# Exploring a nanobody interface with a bacterial response regulator

The target is a response regulator transcription factor from Ignavibacteria.

Target sequence: MRSLKILIADDYEPFRIELAEFLKSQEGFEVSAQVRDGLEAIALIPVLRPDIVLMDIGMPRLNGIEAARKIKEEFPHTKIVFVTVHEDVTYKAMAEMLHVDSYVCKSSLKQDLPKVLSEIKAGLLTNAD

Starting nanobody, numbered sequentially along its chain: QVQLVETGGGLVQAGGSLRLSCATSGFTFSDYIMGWYRQAPGKERELVASIFPDGTALYADSVKGRFTISRDNAKNTISLEMNSLKPDDTAVYYCNIITLSLRGGGNWGQGTQVTVSS

The predicted pose of the binder on its target:
Amino acid sequence: MRSLKILIADDYEPFRIELAEFLKSQEGFEVSAQVRDGLEAIALIPVLRPDIVLMDIGMPRLNGIEAARKIKEEFPHTKIVFVTVHEDVTYKAMAEMLHVDSYVCKSSLKQDLPKVLSEIKAGLLTNAD
Amino acid sequence: QVQLVETGGGLVQAGGSLRLSCATSGFTFSDYIMGWYRQAPGKERELVASIFPDGTALYADSVKGRFTISRDNAKNTISLEMNSLKPDDTAVYYCNIITLSLRGGGNWGQGTQVTVSS
């Protein structure tokens, strides 16, 4: 079974690097790219074909909400997980309306992200038949 | 100063229709995602529809197919056309900016009451 490919989109480089290092310890996943905004993420999806996009909401140029809308329209099978500093109910409602796969707070990332990724992996393997 | 004024609420029979309107001022309306929220007695305020600057609309599952959000960037207004109304749609309806800032959408208007009788 191949590793699932992750694209990280976040405008803060120290966090992107730390998240990529954390993901090296998560069996079955590999980081295929890191980008700084939603425009870069959308441009790379058709080239890299990531299984999962970990996406910040508050990015410059094209924010994560707008990026998620475009990704779901053009690449409906790509899984999107918001990774953000906030648990604002409006952003969670927007994620649900966009059918984003999960919403993880950065403050609890090390506890929550592995669970979310494991659930996505299990769902992809089940639906691969 | 951001101002939001909701109108168009009222009492309607189940299965009926209403159109809500939101007049806005104090910000560059065409730059923002706008939303309609509702708050039923004893419940938290919830987002039911949103509309992007380009007119793309998203809906909560509970209203999808029945509600239509629209915007007029020239008049700085948004509207919510509500069809096939159910008693569960009874609530005070609010419009607001959907913003990515830590302060949320800023001010709330007074809202407009929608009451759906069976």
């Amino acid at each position: 079974m191949r590793s699932l490919k992750i694209l990280i989109a976040d405008d803060y480089e120290p966090f992107r690097i730390e998240l990529a290092e954390f993901l090296k310890s998560q069996e079955g996943f590999e980081v295929s790219a890191q980008v700084r905004d939603g425009l870069e993420a959308i441009a790379l999806i058709p080239v890299l074909r990531p299984d999962i996009v970990l996406m910040d909401i508050g990015m410059p140029r094209l924010n994560g909400i707008e990026a998620a809308r475009k990704i779901k329209e053009e690449f409906p099978h790509t899984k999107i997980v918001f990774v953000t500093v906030h648990e604002d109910v409006t952003y969670k409602a927007m994620a649900e309306m966009l059918h984003v796969d999960s919403y993880v707070c950065k403050s609890s990332l090390k506890q929550d992200l592995p669970k979310v990724l494991s659930e996505i992996k299990a769902g992809l393997l089940t639906n691969a038949d | 100063q951001v101002q939001l004024v909701e109108t168009g609420g009222g009492l309607v029979q189940a299965g009926g229709s209403l159109r809500l309107s939101c007049a806005t001022s104090g910000f560059t309306f065409s730059d923002y995602i706008m939303g309609w929220y509702r708050q039923a007695p004893g419940k938290e305020r919830e987002l039911v529809a949103s509309i992007f600057p380009d007119g793309t609309a998203l809906y909560a599952d509970s209203v999808k197919g029945r509600f239509t959000i629209s915007r007029d960037n020239a008049k700085n207004t948004i509207s919510l056309e509500m069809n096939s109304l159910k008693p569960d749609d009874t609530a005070v309806y609010y419009c607001n900016i959907i913003t990515l800032s830590l302060r949320g959408g800023g001010n709330w208007g007074q809202g407009t009451q929608v009451t759906v009788s069976s």

All structures here are computer models, and the effects on binding are predicted from them rather than measured.

## The CDR2 and CDR3 loops

The first trial is T56A/L100I. In the binder's CDR2, Thr56 lies against the target's Arg69 and hydrogen-bonds to it. In CDR3, Leu100 touches the target's Asn63 and Tyr91, with a backbone hydrogen bond to the tyrosine.

The model finds the variant more likely to bind, so it becomes the parent, the design on which further substitutions are made. Both hydrogen bonds disappear, but the packing remains, and Ile100 also reaches the target's Ile57. A better nonpolar fit may outweigh the lost bonds, though neither substitution can be credited alone.

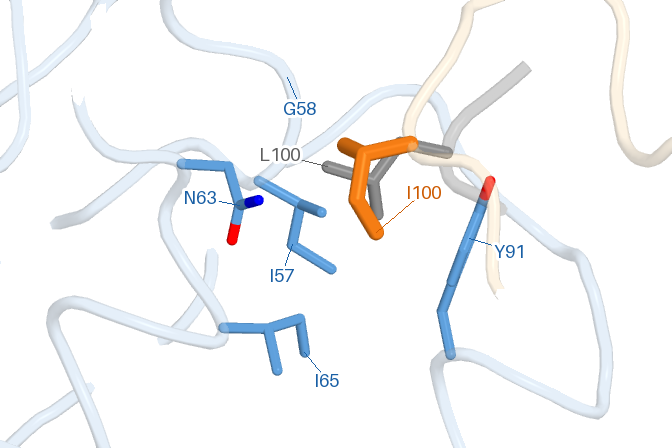
L100I, with the old side chain in gray, the new one in orange, and target residues including Ile57, Asn63 and Tyr91 in blue. Each close-up shows one of several predicted models, with close polar atoms joined by dashes; only those that persist from model to model count as bonds in the text.

Next, L58R replaces a CDR2 leucine that rests on the target's Met97 and Leu98. Binding becomes far less likely in the model, which cannot place the variant with confidence. A charged side chain is probably a poor match for this greasy stretch of helix.

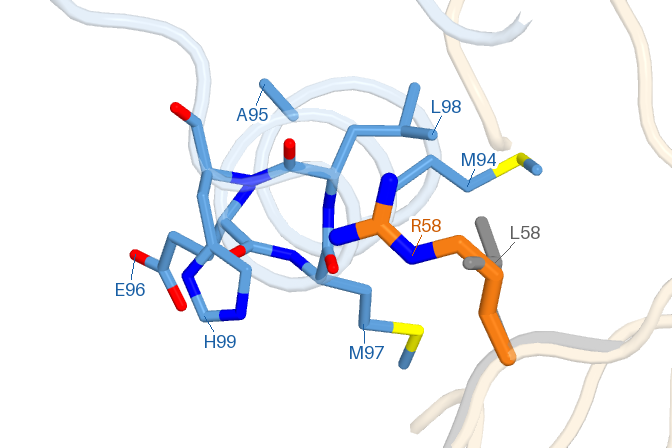
L58R laid onto the parent's pose, near target residues Met94, Met97 and Leu98.

D54W puts tryptophan in place of the binder's Asp54, which forms a salt bridge with the target's Arg69. The variant is predicted to be much less likely to bind, and no reliable pose emerges. The missing charge, the added bulk or both could be responsible.

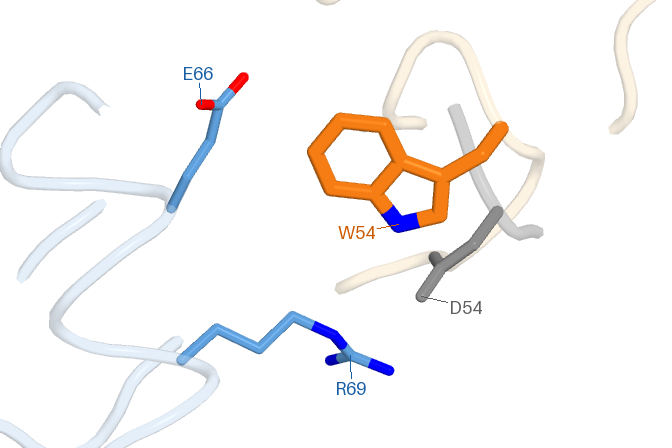
D54W beside the target's Glu66 and Arg69.

T99E changes a CDR3 threonine that makes a backbone hydrogen bond to the target's Tyr91. By the model, this design is far more likely to bind, and the parent now carries T56A/T99E/L100I.

Glu99's own contacts do not explain the gain, since it sits near the target's Glu66, where like charges should repel. The benefit may come from a resettling of the interface. The binder's Leu47 and Ser50 now touch the target's Met94, and the binder's Ile33 trades that methionine for the target's Ile65. Meanwhile, Ile100 leaves the target's Ile57 and Asn63 and lies against its His86, Asp88 and Tyr91.

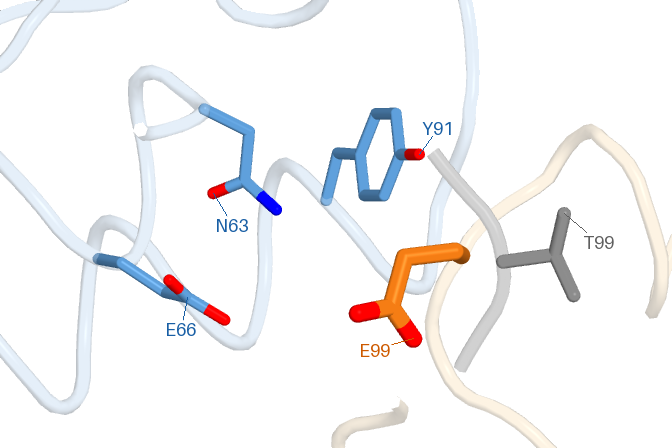
T99E with the target's Asn63, Glu66 and Tyr91.

In A56V/I100N, one substitution enlarges the alanine against the target's Arg69. The other replaces Ile100, which has a backbone hydrogen bond to the target's Tyr91 as well as the packing just described. The model rates binding as far less likely.

Val56 still touches Arg69, but Asn100 has no stable partner, and a salt bridge between the binder's Arg103 and the target's Asp88 is lost. This suggests that a polar residue at 100 loosens CDR3, although the valine may contribute.

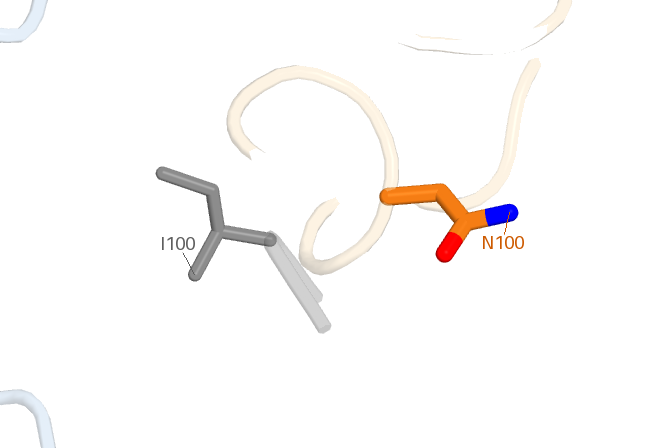
I100N, with the parent laid onto the new pose and no target residue close enough to draw.

## Around the target's Met94, Met97 and Asp88

L58Y swaps the binder leucine on the target's Met97 and Leu98 for an aromatic residue. The result is less likely to bind, according to the model. Tyr58 keeps those neighbors and adds the target's Arg69, so the contacts offer no clear explanation. Touching more of the target need not mean fitting it better.

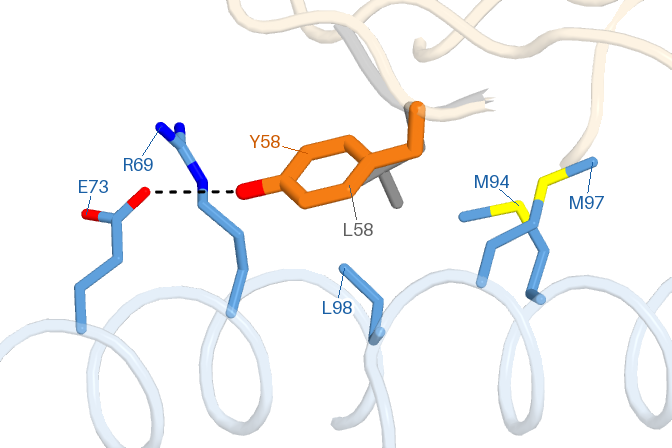
L58Y among target residues including Arg69, Met97 and Leu98.

S50R/E99R introduces arginine at the binder's Ser50, which touches the target's Met94, and at Glu99, near the target's Glu66. The predicted likelihood of binding falls sharply, and the model settles on no convincing complex. Arg99 might seem a natural partner for Glu66, but its effect cannot be separated from that of Arg50, which may crowd the nonpolar surface around Met94.

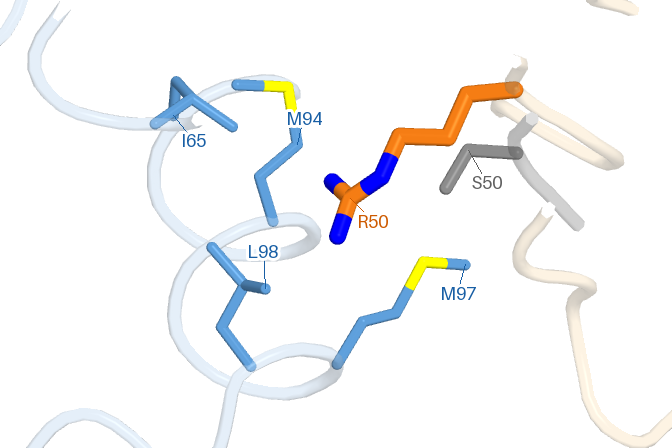
S50R with the target's Ile65, Met94, Met97 and Leu98.

R103F replaces the CDR3 arginine that pairs with the target's Asp88 and leans on its Thr90. The model judges this variant far less likely to bind. Phe103 makes no lasting contact, and the binder's Ile100 loses both its contact with Asp88 and its backbone hydrogen bond to the target's Tyr91. The salt bridge may help hold the surrounding loop in place.

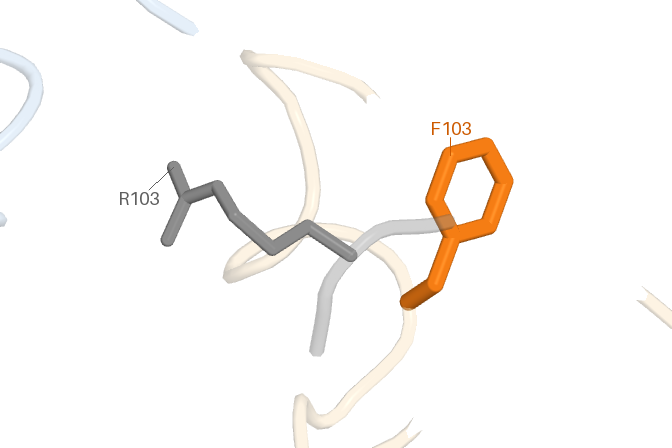
R103F, with the parent laid onto the new pose and no target residue within drawing range.

Y59F removes the hydroxyl from the binder's Tyr59, which only grazes the target's Met97. Binding is about as likely as before in the model, and the parent is kept. Phe59 makes the same glancing contact, suggesting that the hydroxyl matters little to the interface.

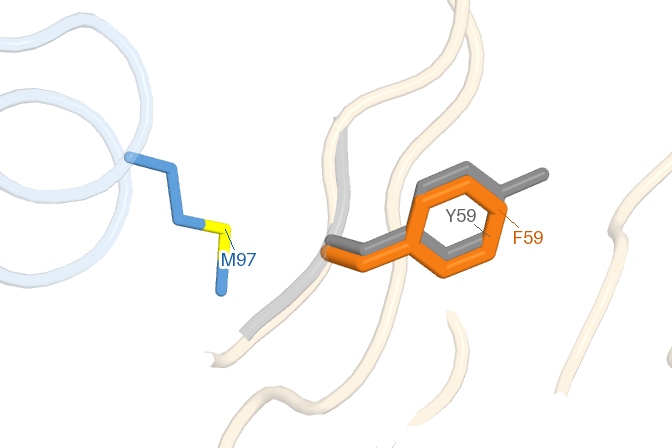
Y59F next to the target's Met97.

R103Y tries tyrosine in place of the binder arginine that meets the target's Asp88 and Thr90. This design comes out much less likely to bind in the prediction. Tyr103 finds no steady partner, and the binder's Ile98 and Ile100 lose touch with the target's Tyr91 and Asp88, respectively. Neither aromatic ring, with or without a hydroxyl, seems able to stand in for a long, positively charged side chain.

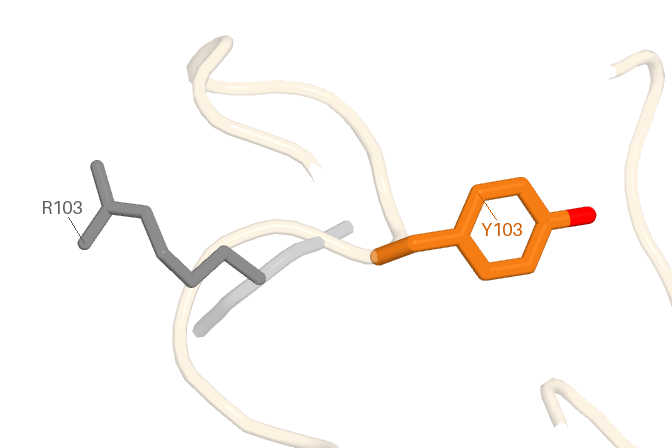
R103Y, with the parent overlaid on the new pose and no target residue near enough to show.

## The target's helical face and adjoining loop

L58A shortens the binder leucine that spans the target's Met97 and Leu98. By the model, the chance of binding drops steeply. Ala58 reaches Met97 but not Leu98, though the binder's Phe52 now touches the latter. Taken with the arginine and tyrosine results, this points to a preference for a medium-sized hydrophobic side chain.

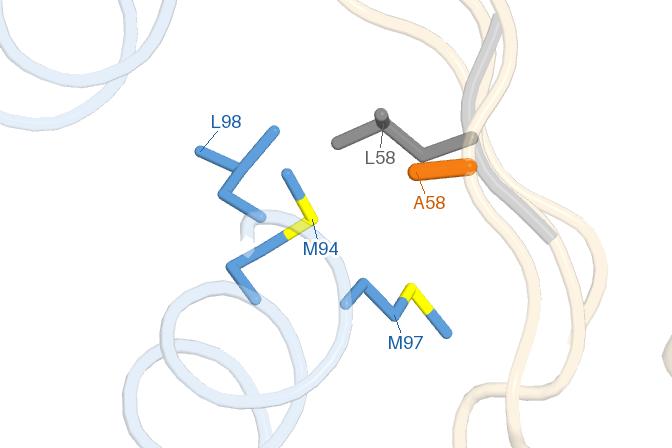
L58A with the target's Met94, Met97 and Leu98.

F52I alters the CDR2 phenylalanine that lies across the target's Ile65, Glu66, Arg69 and Met94. The variant is far less likely to bind, says the model, and its placement is uncertain. Isoleucine is also hydrophobic, but it probably lacks the broad, flat surface needed to bridge these helices.

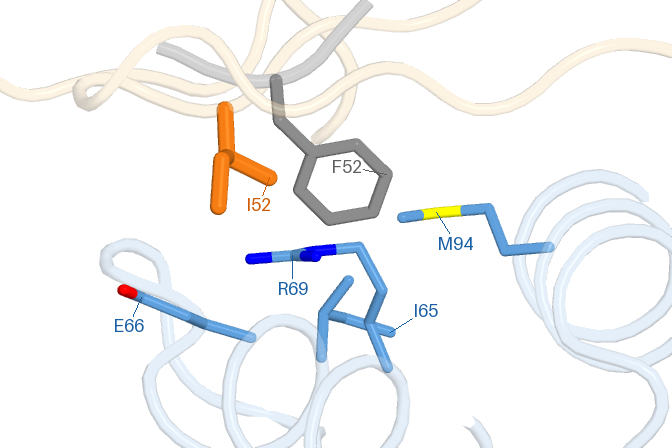
F52I amid the target's Ile65, Glu66, Arg69 and Met94.

A56T/I100L restores two starting residues while keeping Glu99. In the parent, Ala56 touches the target's Arg69, and Ile100 sits on the target's His86, Asp88 and Tyr91. The model makes binding far less likely.

Thr56 regains its hydrogen bond to Arg69, but Leu100 has no consistent contact, and the binder's Arg103 lets go of the target's Asp88 and Thr90. Isoleucine branches closer to the backbone than leucine, which may suit this loop's shape, though the two substitutions are again tested together.

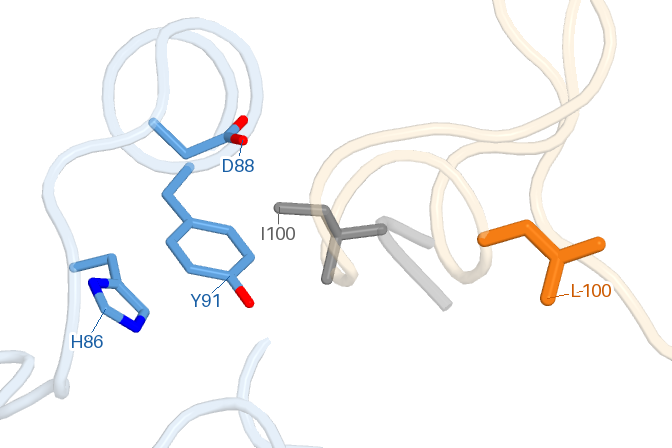
I100L near the target's His86, Asp88 and Tyr91.

D54A trims the binder aspartate paired with the target's Arg69 down to a methyl group. The predicted odds of binding are much lower. Ala54 makes no stable contact with the target. Because alanine adds no bulk, the lost salt bridge is the simplest explanation that covers both this trial and D54W.

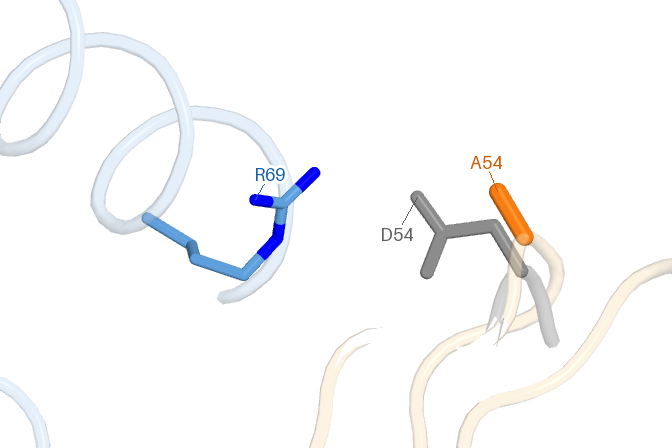
D54A beside the target's Arg69.

## The contacts around binder positions 98 and 52 to 54

I98F places a ring where the binder's Ile98 nestles against the target's Thr90, Tyr91 and Met94. The model considers it far less likely to bind.

Phe98 keeps those contacts and reaches the target's Ile65, but other contacts give way. The binder's Tyr37 loses its hydrogen bond to Thr90, while its Leu47 and Phe52 part from the target's Ala93 and Met94, respectively. The larger side chain may act as a wedge.

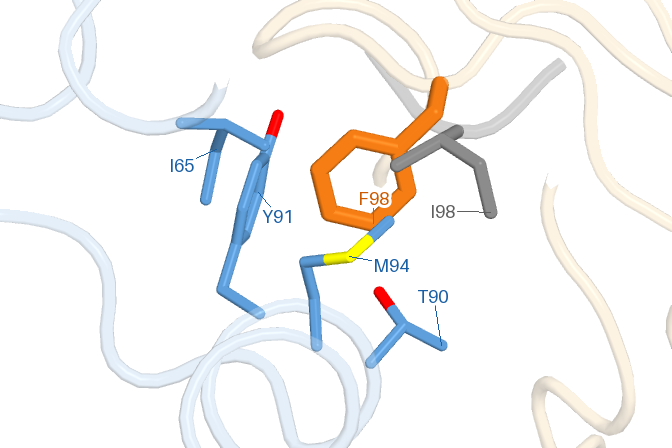
I98F with the target's Ile65, Thr90, Tyr91 and Met94.

D54P/I98W changes both the aspartate bridging to the target's Arg69 and the isoleucine on its Thr90, Tyr91 and Met94. Binding is predicted to be much less likely, with no dependable pose to inspect. Losing the charge at 54 and adding bulk at 98 could each contribute, as the single substitutions at these positions suggest.

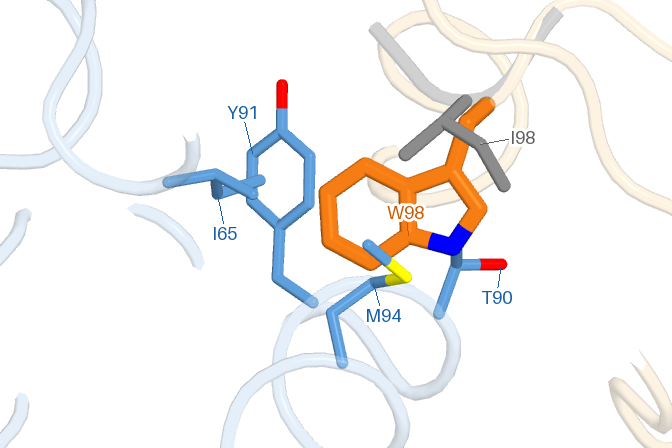
I98W laid onto the parent's pose, with the target's Ile65, Thr90, Tyr91 and Met94.

F52I/I98Y takes the ring from binder position 52 and puts one at 98, both of which touch the target's Met94 in the parent. The pair is far less likely to bind by the model, which leaves the complex unresolved. F52I alone has a similar outcome, and a ring at 98 apparently does not compensate.

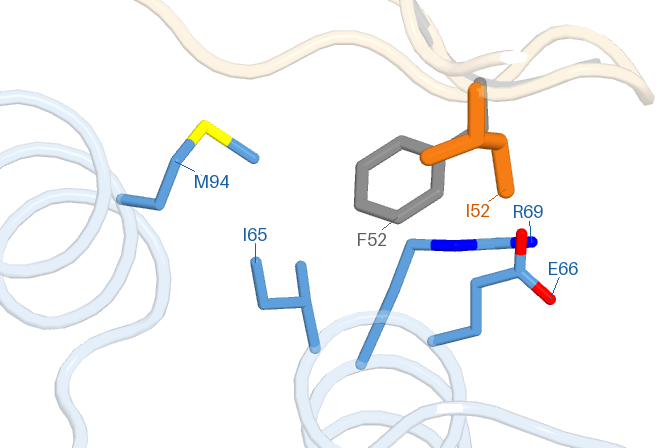
F52I laid onto the parent's pose, with the target's Ile65, Glu66, Arg69 and Met94.

P53T replaces a CDR2 proline that just brushes the target's Glu66. The model finds binding less likely, and Thr53 holds no regular contact with the target. Proline restricts the backbone, so it may help position the binder's neighboring Phe52 and Asp54.

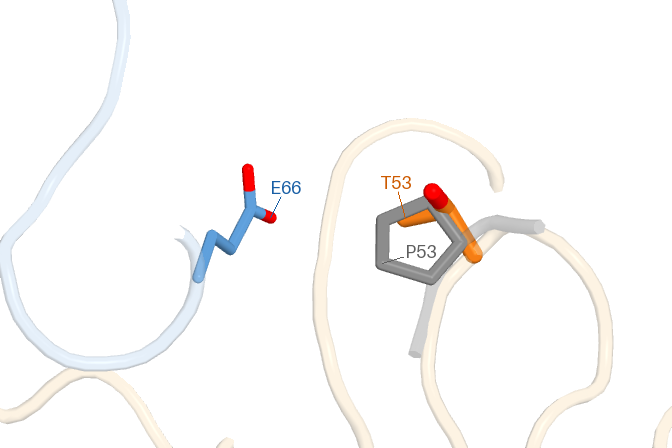
P53T near the target's Glu66.

## What this target wants from a binder

The best design overall carries T56A/T99E/L100I. The model places it confidently and rates it far more likely to bind than the starting nanobody.

Final sequence: QVQLVETGGGLVQAGGSLRLSCATSGFTFSDYIMGWYRQAPGKERELVASIFPDGAALYADSVKGRFTISRDNAKNTISLEMNSLKPDDTAVYYCNIIEISLRGGGNWGQGTQVTVSS

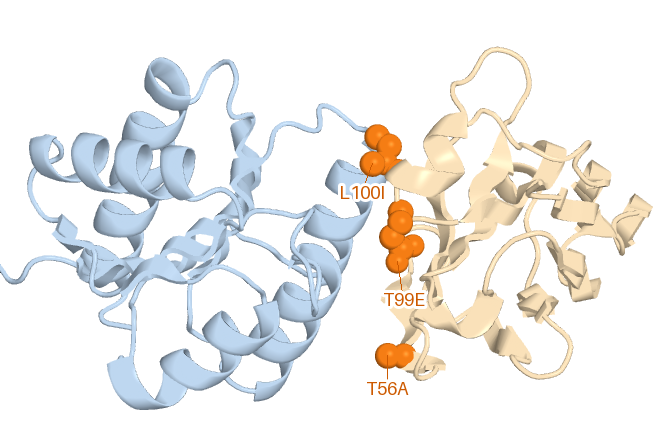
The final complex, with the target in pale blue, the binder in pale orange and the side chains of T56A/T99E/L100I as orange spheres.

The predictions favor closely fitted hydrophobic side chains over the target's Ile65, Tyr91, Met94, Met97 and Leu98. On the binder, that means an aromatic ring at 52, a medium-sized leucine at 58 and a compact isoleucine at 98, supported by Ile33, Tyr37, Leu47 and a small Ser50. They also favor complementary charges around that patch, with Asp54 meeting the target's Arg69 and Arg103 meeting its Asp88.

Elsewhere in the binder's loops, the model prefers Pro53, the combination of Ala56 and Ile100, and Glu99, despite the like charge nearby. The changes it disfavors are removing either salt bridge, putting an aromatic residue at 98, taking the ring from 52, and making 58 charged, bulky or very small.